# Substitutions in a minibinder for ribosomal protein bS16

The target is small ribosomal subunit protein bS16 from Desulfosudis oleivorans.

Target sequence: MAVKIRLARCGRKKRPFYRMVVADERYARDGRFIEKVGTYNPLVNPAEVVVAKDRVEHWLGQGAQATRTVKSILKKEGVAVS

Starting binder: SEEEKRLEARLEIFQEAFLAAENGDEEKVELIAKDKLSGTMAKYGLDVDTISDEDFIDFVLYNIFEIHVALEKLAQ

This is the structural model for those sequences.
Amino acid sequence: MAVKIRLARCGRKKRPFYRMVVADERYARDGRFIEKVGTYNPLVNPAEVVVAKDRVEHWLGQGAQATRTVKSILKKEGVAVS
Amino acid sequence: SEEEKRLEARLEIFQEAFLAAENGDEEKVELIAKDKLSGTMAKYGLDVDTISDEDFIDFVLYNIFEIHVALEKLAQ
Repeated sequence: MAVKIRLARCGRKKRPFYRMVVADERYARDGRFIEKVGTYNPLVNPAEVVVAKDRVEHWLGQGAQATRTVKSILKKEGVAVS
Repeated sequence: SEEEKRLEARLEIFQEAFLAAENGDEEKVELIAKDKLSGTMAKYGLDVDTISDEDFIDFVLYNIFEIHVALEKLAQ
């Protein structure tokens, strides 16, 4: 069973933003998830990012795979990713 | 600076694509992607004609974030 750390749509129609979630890859992107570990708002300058680093590091240690965008965010936030 | 202006212009293109995609404006998404993003998509191995909506949104979110990082570095 593959677990991913990915961005899931959230917010209002006019002001969407994204949650960073840990979810089974078979779950719908914007539906069911295991744990929320952060947020990303791409519409503001500078970008608004929140990362629960300890929770992300835990899931990475369990073998979770981050998407390309999540990897970039985590690197900026000082979380080691492969 | 000229680099900052260039990055800001690119950021606006990606943010426009993001909003169009999130609002379900398929015609606007197609126009922006084909007119302004197809070259960049090709660099990532993505085909504007076959890309899934999910992969397109991830591509757009990635580029928005990378441009913000680049602008932050230039402002230091």

All structures and binding effects here are computed estimates that only experiments could confirm.

## Step 1

Q: With tyrosine in place of Glu22 and threonine in place of Tyr44, how does the binder compare with the starting design?

A: It is predicted to bind comparably, so the start remains the running best. Binder position 22 trades its salt bridge to target Arg9 for hydrogen bonds to the backbone of target Cys10, Gly11 and Arg12, perhaps an even exchange. Binder position 44 loses only a glancing contact with target Arg68.

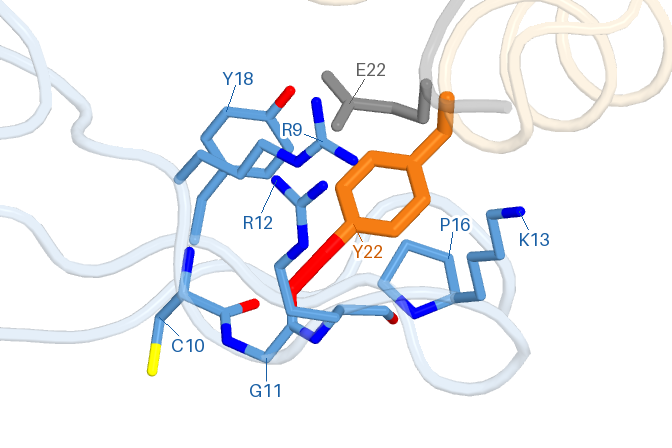
Tyrosine (orange) in place of Glu22 (gray), with target residues including Arg9, Pro16 and Tyr18 in blue. Dashes in these pictures mark polar contacts in a single prediction; the description keeps to bonds found in a majority of the models.

## Step 2

Q: Do alanine in place of Asp58 and tryptophan in place of Ile64 damage binding?

A: They do; predicted binding suffers greatly, and no reliable binding arrangement emerges. Alanine cannot keep the aspartate side chain's hydrogen bond to target Thr69, and tryptophan may crowd target Pro42, where isoleucine rests.

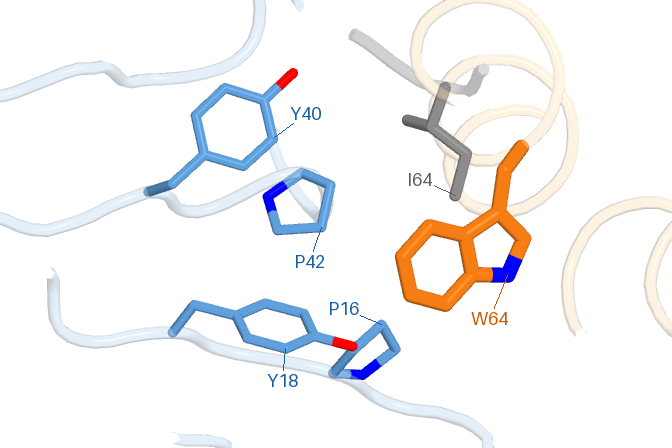
Tryptophan in place of Ile64, with target Tyr40 and Pro42.

## Step 3

Q: How do aspartate in place of Glu66 and glycine in place of Glu72 alter target recognition?

A: Predicted recognition worsens, and the binder's placement becomes uncertain. Shorter aspartate may miss the hydrogen bond to target Ser72, while glycine removes the salt bridge to target Lys76 and may loosen the binder's third helix.

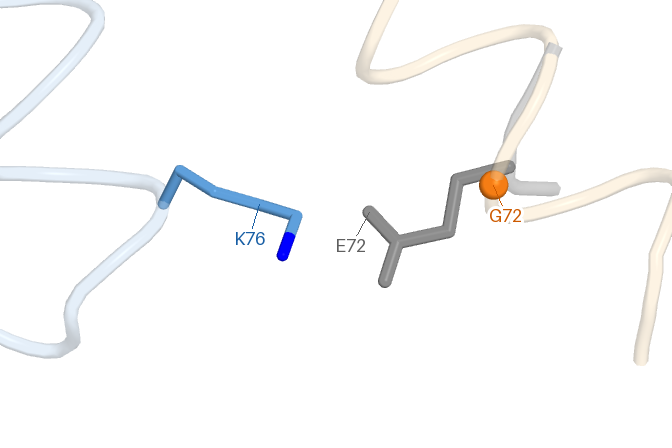
Glycine in place of Glu72, with target Lys76.

## Step 4

Q: Would lysine in place of Val69 be worth keeping?

A: Not especially; predicted binding barely changes, and valine stays. Lysine still lies against target Lys76 and adds a hydrogen bond to target Ser72, a gain that repulsion between the lysines may offset.

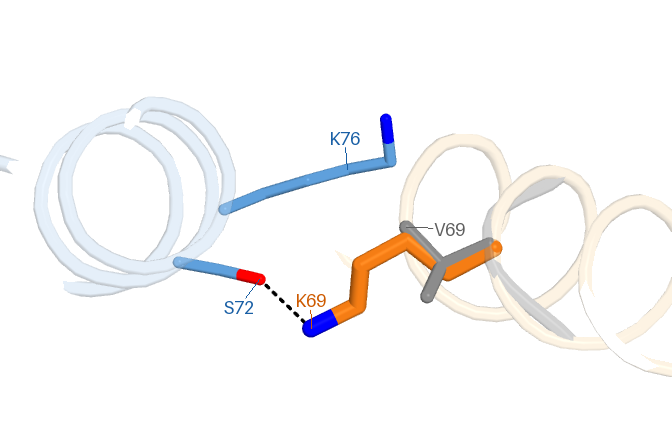
Lysine in place of Val69, with target Ser72 and Lys76.

## Step 5

Q: Is histidine in place of Tyr44, with arginine in place of His68, affinity-enhancing, affinity-reducing or neutral?

A: Affinity-reducing, as modelled. Binder His44 settles against target Arg68, but the new arginine, though bonded to the target backbone, loses histidine's contacts with target loop residues Asn45, Pro46 and Ala47. Binder Gln15, Leu61 and Ile64 also lose contacts.

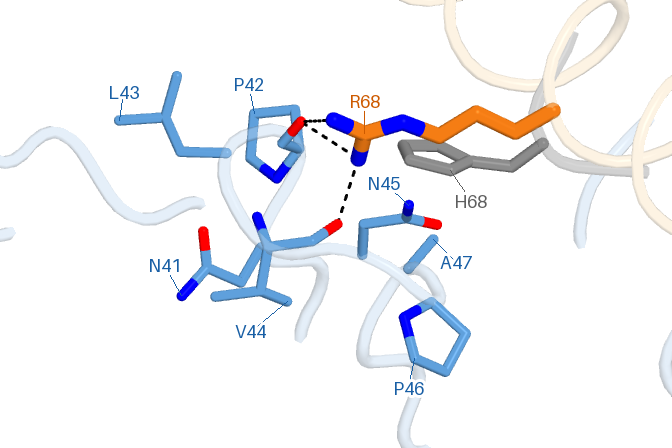
Arginine in place of His68, with target residues Asn41 through Ala47.

## Step 6

Q: With aspartate in place of both Glu22 and Tyr44, how does the binder compare with the running best?

A: It is predicted to bind far better, and both substitutions carry forward. Binder Asp22, on the first helix, loses target Tyr18 but keeps the salt bridge to target Arg9. Binder Asp44, on the second, gains one to target Arg68, while binder Glu54 and Asp58 pair with target Arg29. Better charge matching plausibly explains the gain, though neither substitution is tested alone.

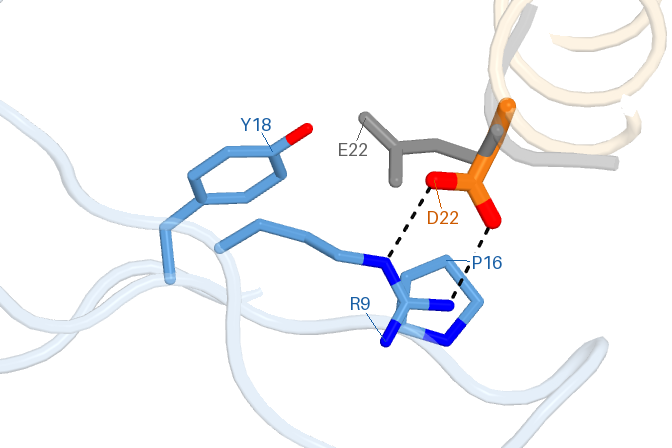
Aspartate in place of Glu22, with target Arg9, Pro16 and Tyr18.

## Step 7

Q: Do asparagine in place of Asp22 and leucine in place of Phe65 harm binding?

A: They do; computed binding suffers badly. Neutral asparagine swaps the salt bridge to target Arg9 for a hydrogen bond to the backbone of target Lys13. Leucine still touches target Tyr40, but the backbone hydrogen bond to it disappears, as does packing against target Lys76.

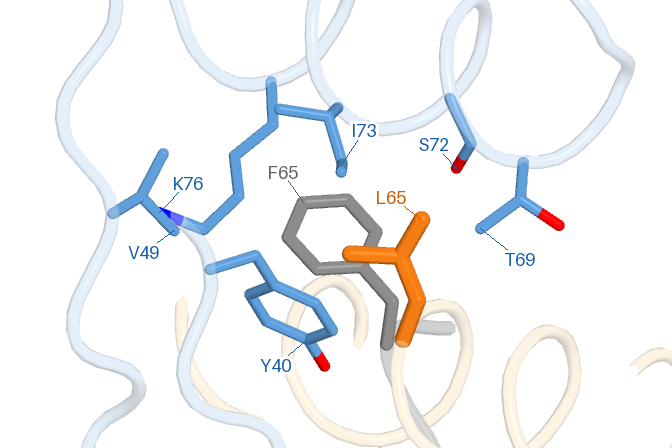
Leucine in place of Phe65, with target Tyr40, Ile73 and Lys76.

## Step 8

Q: How do alanine in place of His68 and tyrosine in place of Val69 affect recognition?

A: Modelled recognition worsens. Alanine only grazes target Ala47, giving up histidine's hydrogen bond to the backbone of target Val44 and its packing along that loop. Tyrosine meets target Lys76 as valine does, so the lost loop contacts seem the likelier cause.

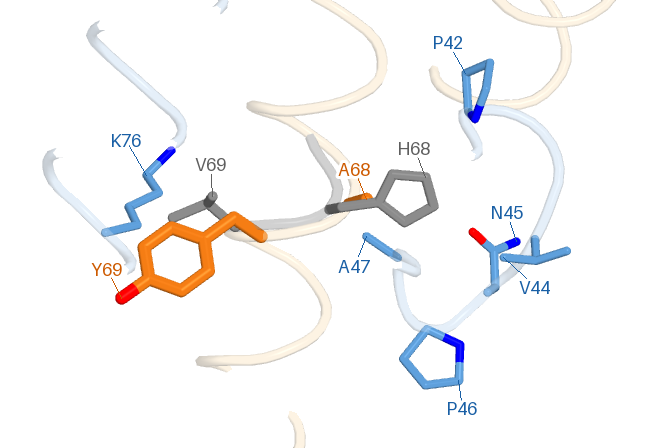
Alanine in place of His68 and tyrosine in place of Val69, with target Val44, Ala47 and Lys76.

## Step 9

Q: Would glutamate in place of Ile57 and leucine in place of Val69 be worth adopting?

A: No, predicted binding declines sharply. Leucine retains contact with target Lys76, and glutamate turns marginal contacts into a hydrogen bond to target Tyr18 and a salt bridge to target Arg29. However, binder Glu54 and Asp58 each lose a bond to that arginine, suggesting that the acids compete.

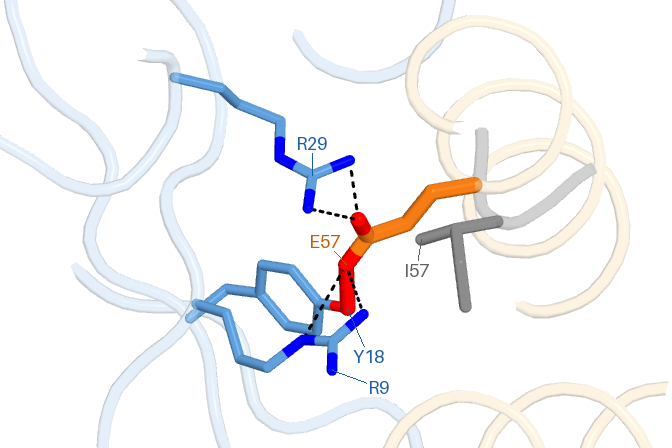
Glutamate in place of Ile57, with target Arg9, Tyr18 and Arg29.

## Step 10

Q: Does leucine in place of Phe18, with glutamate in place of Asp58, enhance affinity, reduce it or leave it alone?

A: The pair enhances predicted affinity and joins the running best. Leucine lets go of target Pro16 but still covers target Tyr18, Pro42 and Leu43. Glutamate leaves target Arg29 to form hydrogen bonds with target Thr69, which the backbone of binder Tyr62 now also engages. Glutamate's longer reach may help, but the credit cannot be divided.

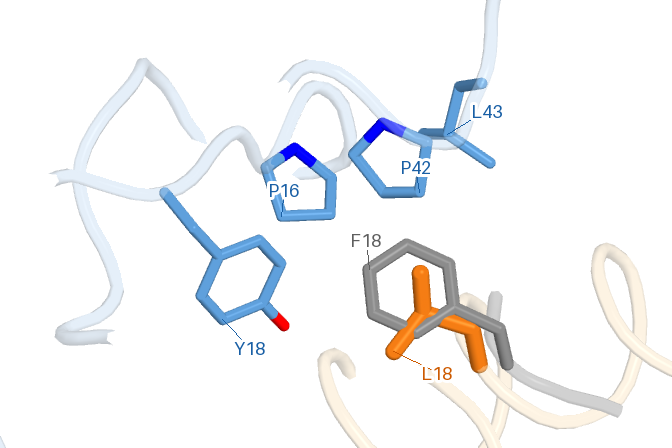
Leucine in place of Phe18, with target Pro16, Tyr18, Pro42 and Leu43.

## Step 11

Q: With tyrosine in place of Leu11 and asparagine in place of Ile64, how does the binder compare with the running best?

A: It is predicted to bind far worse. Tyrosine reaches target Lys14, but polar asparagine abandons the nonpolar contact with target Pro42. The binder shifts, and its Gln15 loses hydrogen bonds to target Pro42 and Asn45.

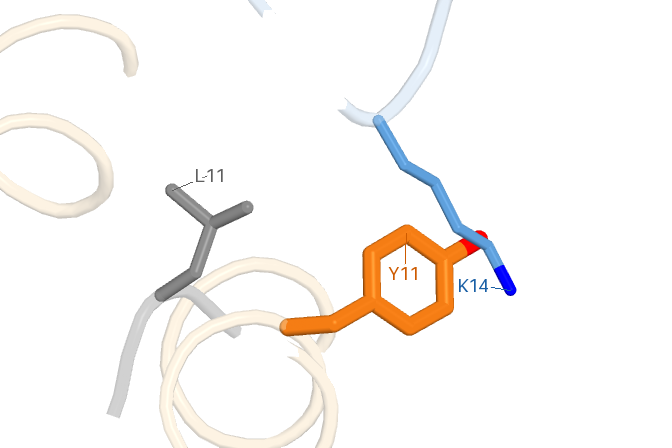
Tyrosine in place of Leu11, with target Lys14 and the old binder overlaid on the new pose.

## Step 12

Q: Does phenylalanine in place of Ile64 damage binding?

A: It does; predicted binding suffers greatly. Phenylalanine still meets target Pro42, but binder Gln15 loses its hold on target Pro42, Leu43 and Asn45. The larger ring may disturb this neighbouring fit, outweighing contacts gained elsewhere.

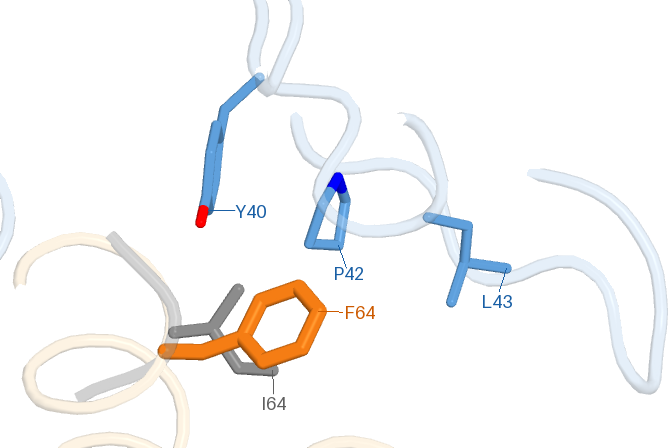
Phenylalanine in place of Ile64, with target Tyr40, Pro42 and Leu43.

## Step 13

Q: How do histidine in place of Gln15 and tyrosine in place of Phe59 change recognition?

A: Computed recognition worsens markedly. Histidine keeps glutamine's contacts with target Pro42 and Leu43, but both it and binder His68 now lack hydrogen bonds to target Asn45. Despite gains elsewhere, binder Asp44 also loses its salt bridge. Neither ring at binder position 59 steadily touches the target, so any effect there is probably indirect.

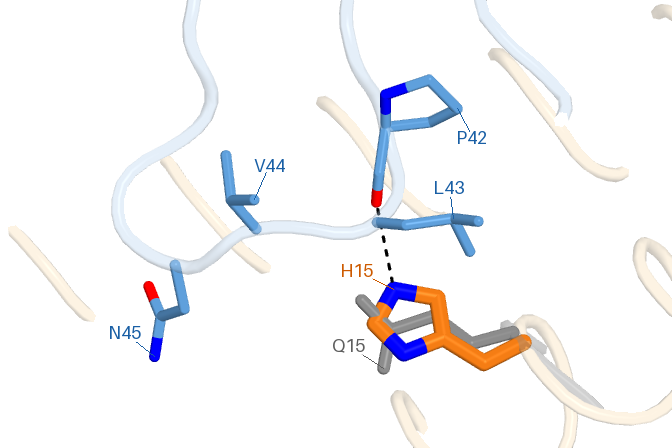
Histidine in place of Gln15, with target Pro42, Leu43 and Asn45.

## Step 14

Q: Would leucine in place of Glu66 and isoleucine in place of His68 be worth keeping?

A: No, predicted binding declines steeply, with no dependable model of the complex. These nonpolar side chains cannot reproduce glutamate's hydrogen bond to target Ser72 or histidine's to target Val44 and Asn45, a plausible cause.

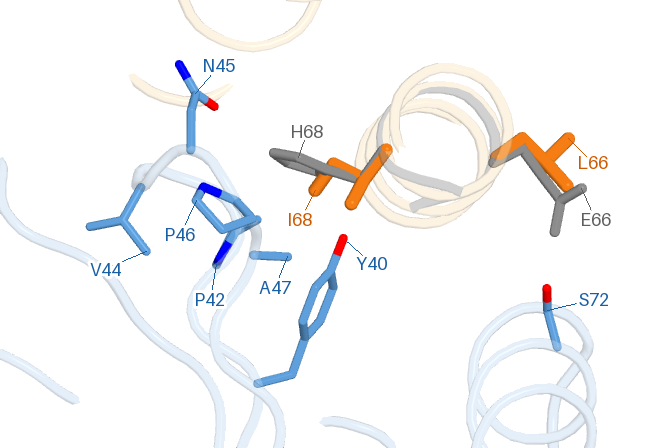
Leucine in place of Glu66 and isoleucine in place of His68, overlaid on the earlier pose, with target Val44, Asn45 and Ser72.

## Step 15

Q: Is glutamate in place of Tyr62 affinity-enhancing, affinity-reducing or neutral?

A: Strongly affinity-reducing, by prediction. Glutamate still touches target Arg68 and Thr69 and hydrogen-bonds to target Ser72, but the backbone bond to that threonine and packing against the serine vanish. Even beside an arginine, a broad ring apparently serves better than a negative charge.

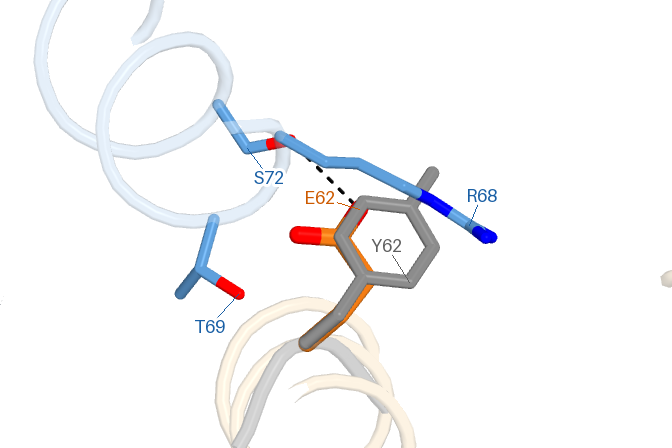
Glutamate in place of Tyr62, with target Arg68, Thr69 and Ser72.

## Step 16

Q: With proline in place of Gln15 and tyrosine in place of Glu72, how does the binder compare with the running best?

A: It is expected to bind far worse, and cannot be placed reliably. Proline lacks glutamine's hydrogen-bonding amide and may distort the binder's first helix, while tyrosine cannot form the salt bridge to target Lys76.

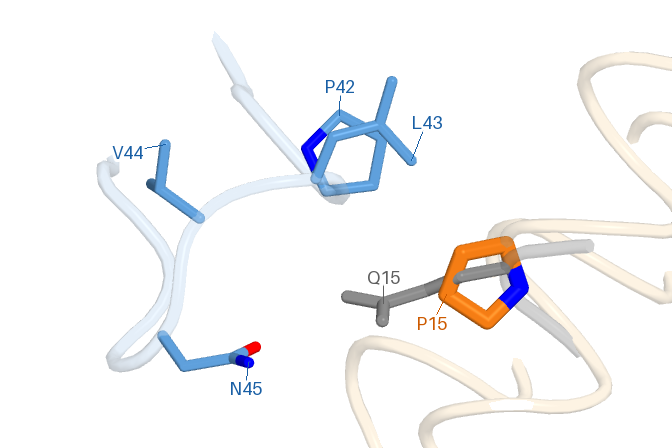
Proline in place of Gln15, overlaid on the earlier pose, with target Pro42 through Asn45.

## Step 17

Q: Does tyrosine in place of Glu58 harm binding?

A: It does; modelled binding suffers severely. The binder docks differently, with tyrosine against target Ile73 and Lys76. Glutamate's hydrogen bonds to target Thr69 are gone, suggesting that they help orient the binder.

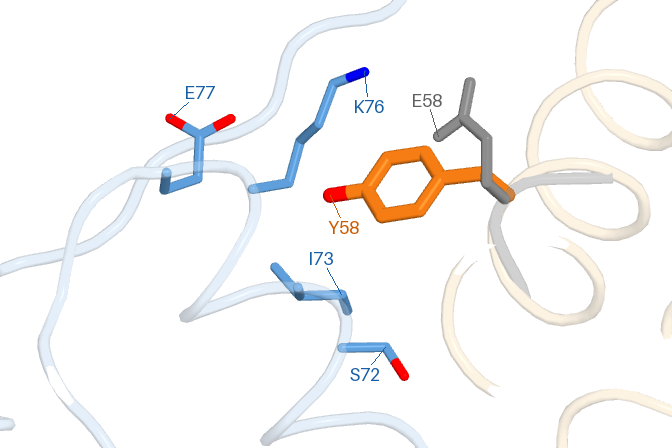
Tyrosine in place of Glu58, with target Ile73 and Lys76 and the old binder overlaid on the new pose.

## Step 18

Q: How does tryptophan in place of Leu61 alter recognition?

A: Predicted recognition improves, and the substitution is kept. Tryptophan retains contact with target Tyr18 and the backbone hydrogen bond to target Tyr40, while its other packing moves from target Tyr40 and Pro42 to Leu7 and Thr69. Binder Glu58 also gains contacts with target Arg68. The large indole probably fills this space more fully.

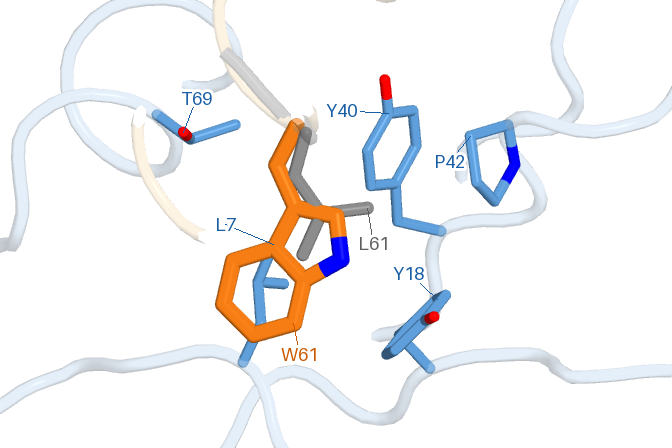
Tryptophan in place of Leu61, with target Leu7, Tyr18, Tyr40 and Thr69.

## What this target wants from a binder

The best design comes from step 18 and is predicted to bind far better than the start. Its new residues are Leu18, Asp22, Asp44, Glu58 and Trp61.

Final binder: SEEEKRLEARLEIFQEALLAADNGDEEKVELIAKDKLSGTMAKDGLDVDTISDEDFIEFVWYNIFEIHVALEKLAQ

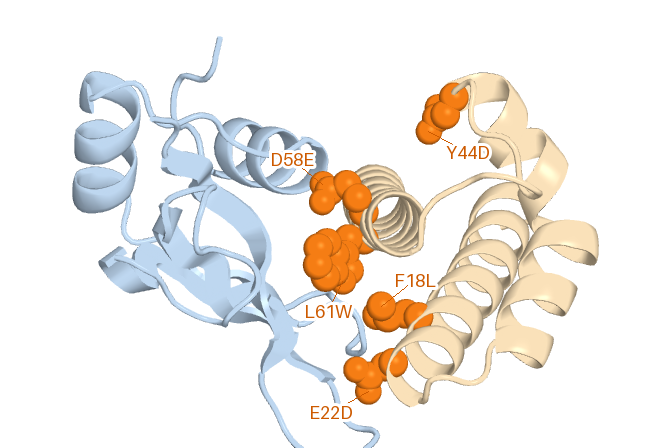
The final complex, with the target pale blue, the binder pale orange and substituted side chains as orange spheres.

The predictions favor acids facing the target's basic residues: binder Asp22, Asp44, Glu54 and Glu72 pair with target Arg9, Arg68, Arg29 and Lys76, respectively. For packing, they favor aromatic rings at binder positions 61, 62 and 65, supported by aliphatic Leu18, Leu19, Ile64 and Val69. They also favor hydrogen-bonding side chains, with binder Gln15 and His68 holding the target's Pro42 to Ala47 loop, and binder Glu58 and Glu66 engaging target Thr69 and Ser72.

The clearest things to avoid, each modelled alone, are phenylalanine at binder position 64, glutamate at 62 and tyrosine at 58. Paired substitutions also caution, less conclusively, against replacing binder Gln15 or His68, shrinking Phe65, or adding another acid at position 57.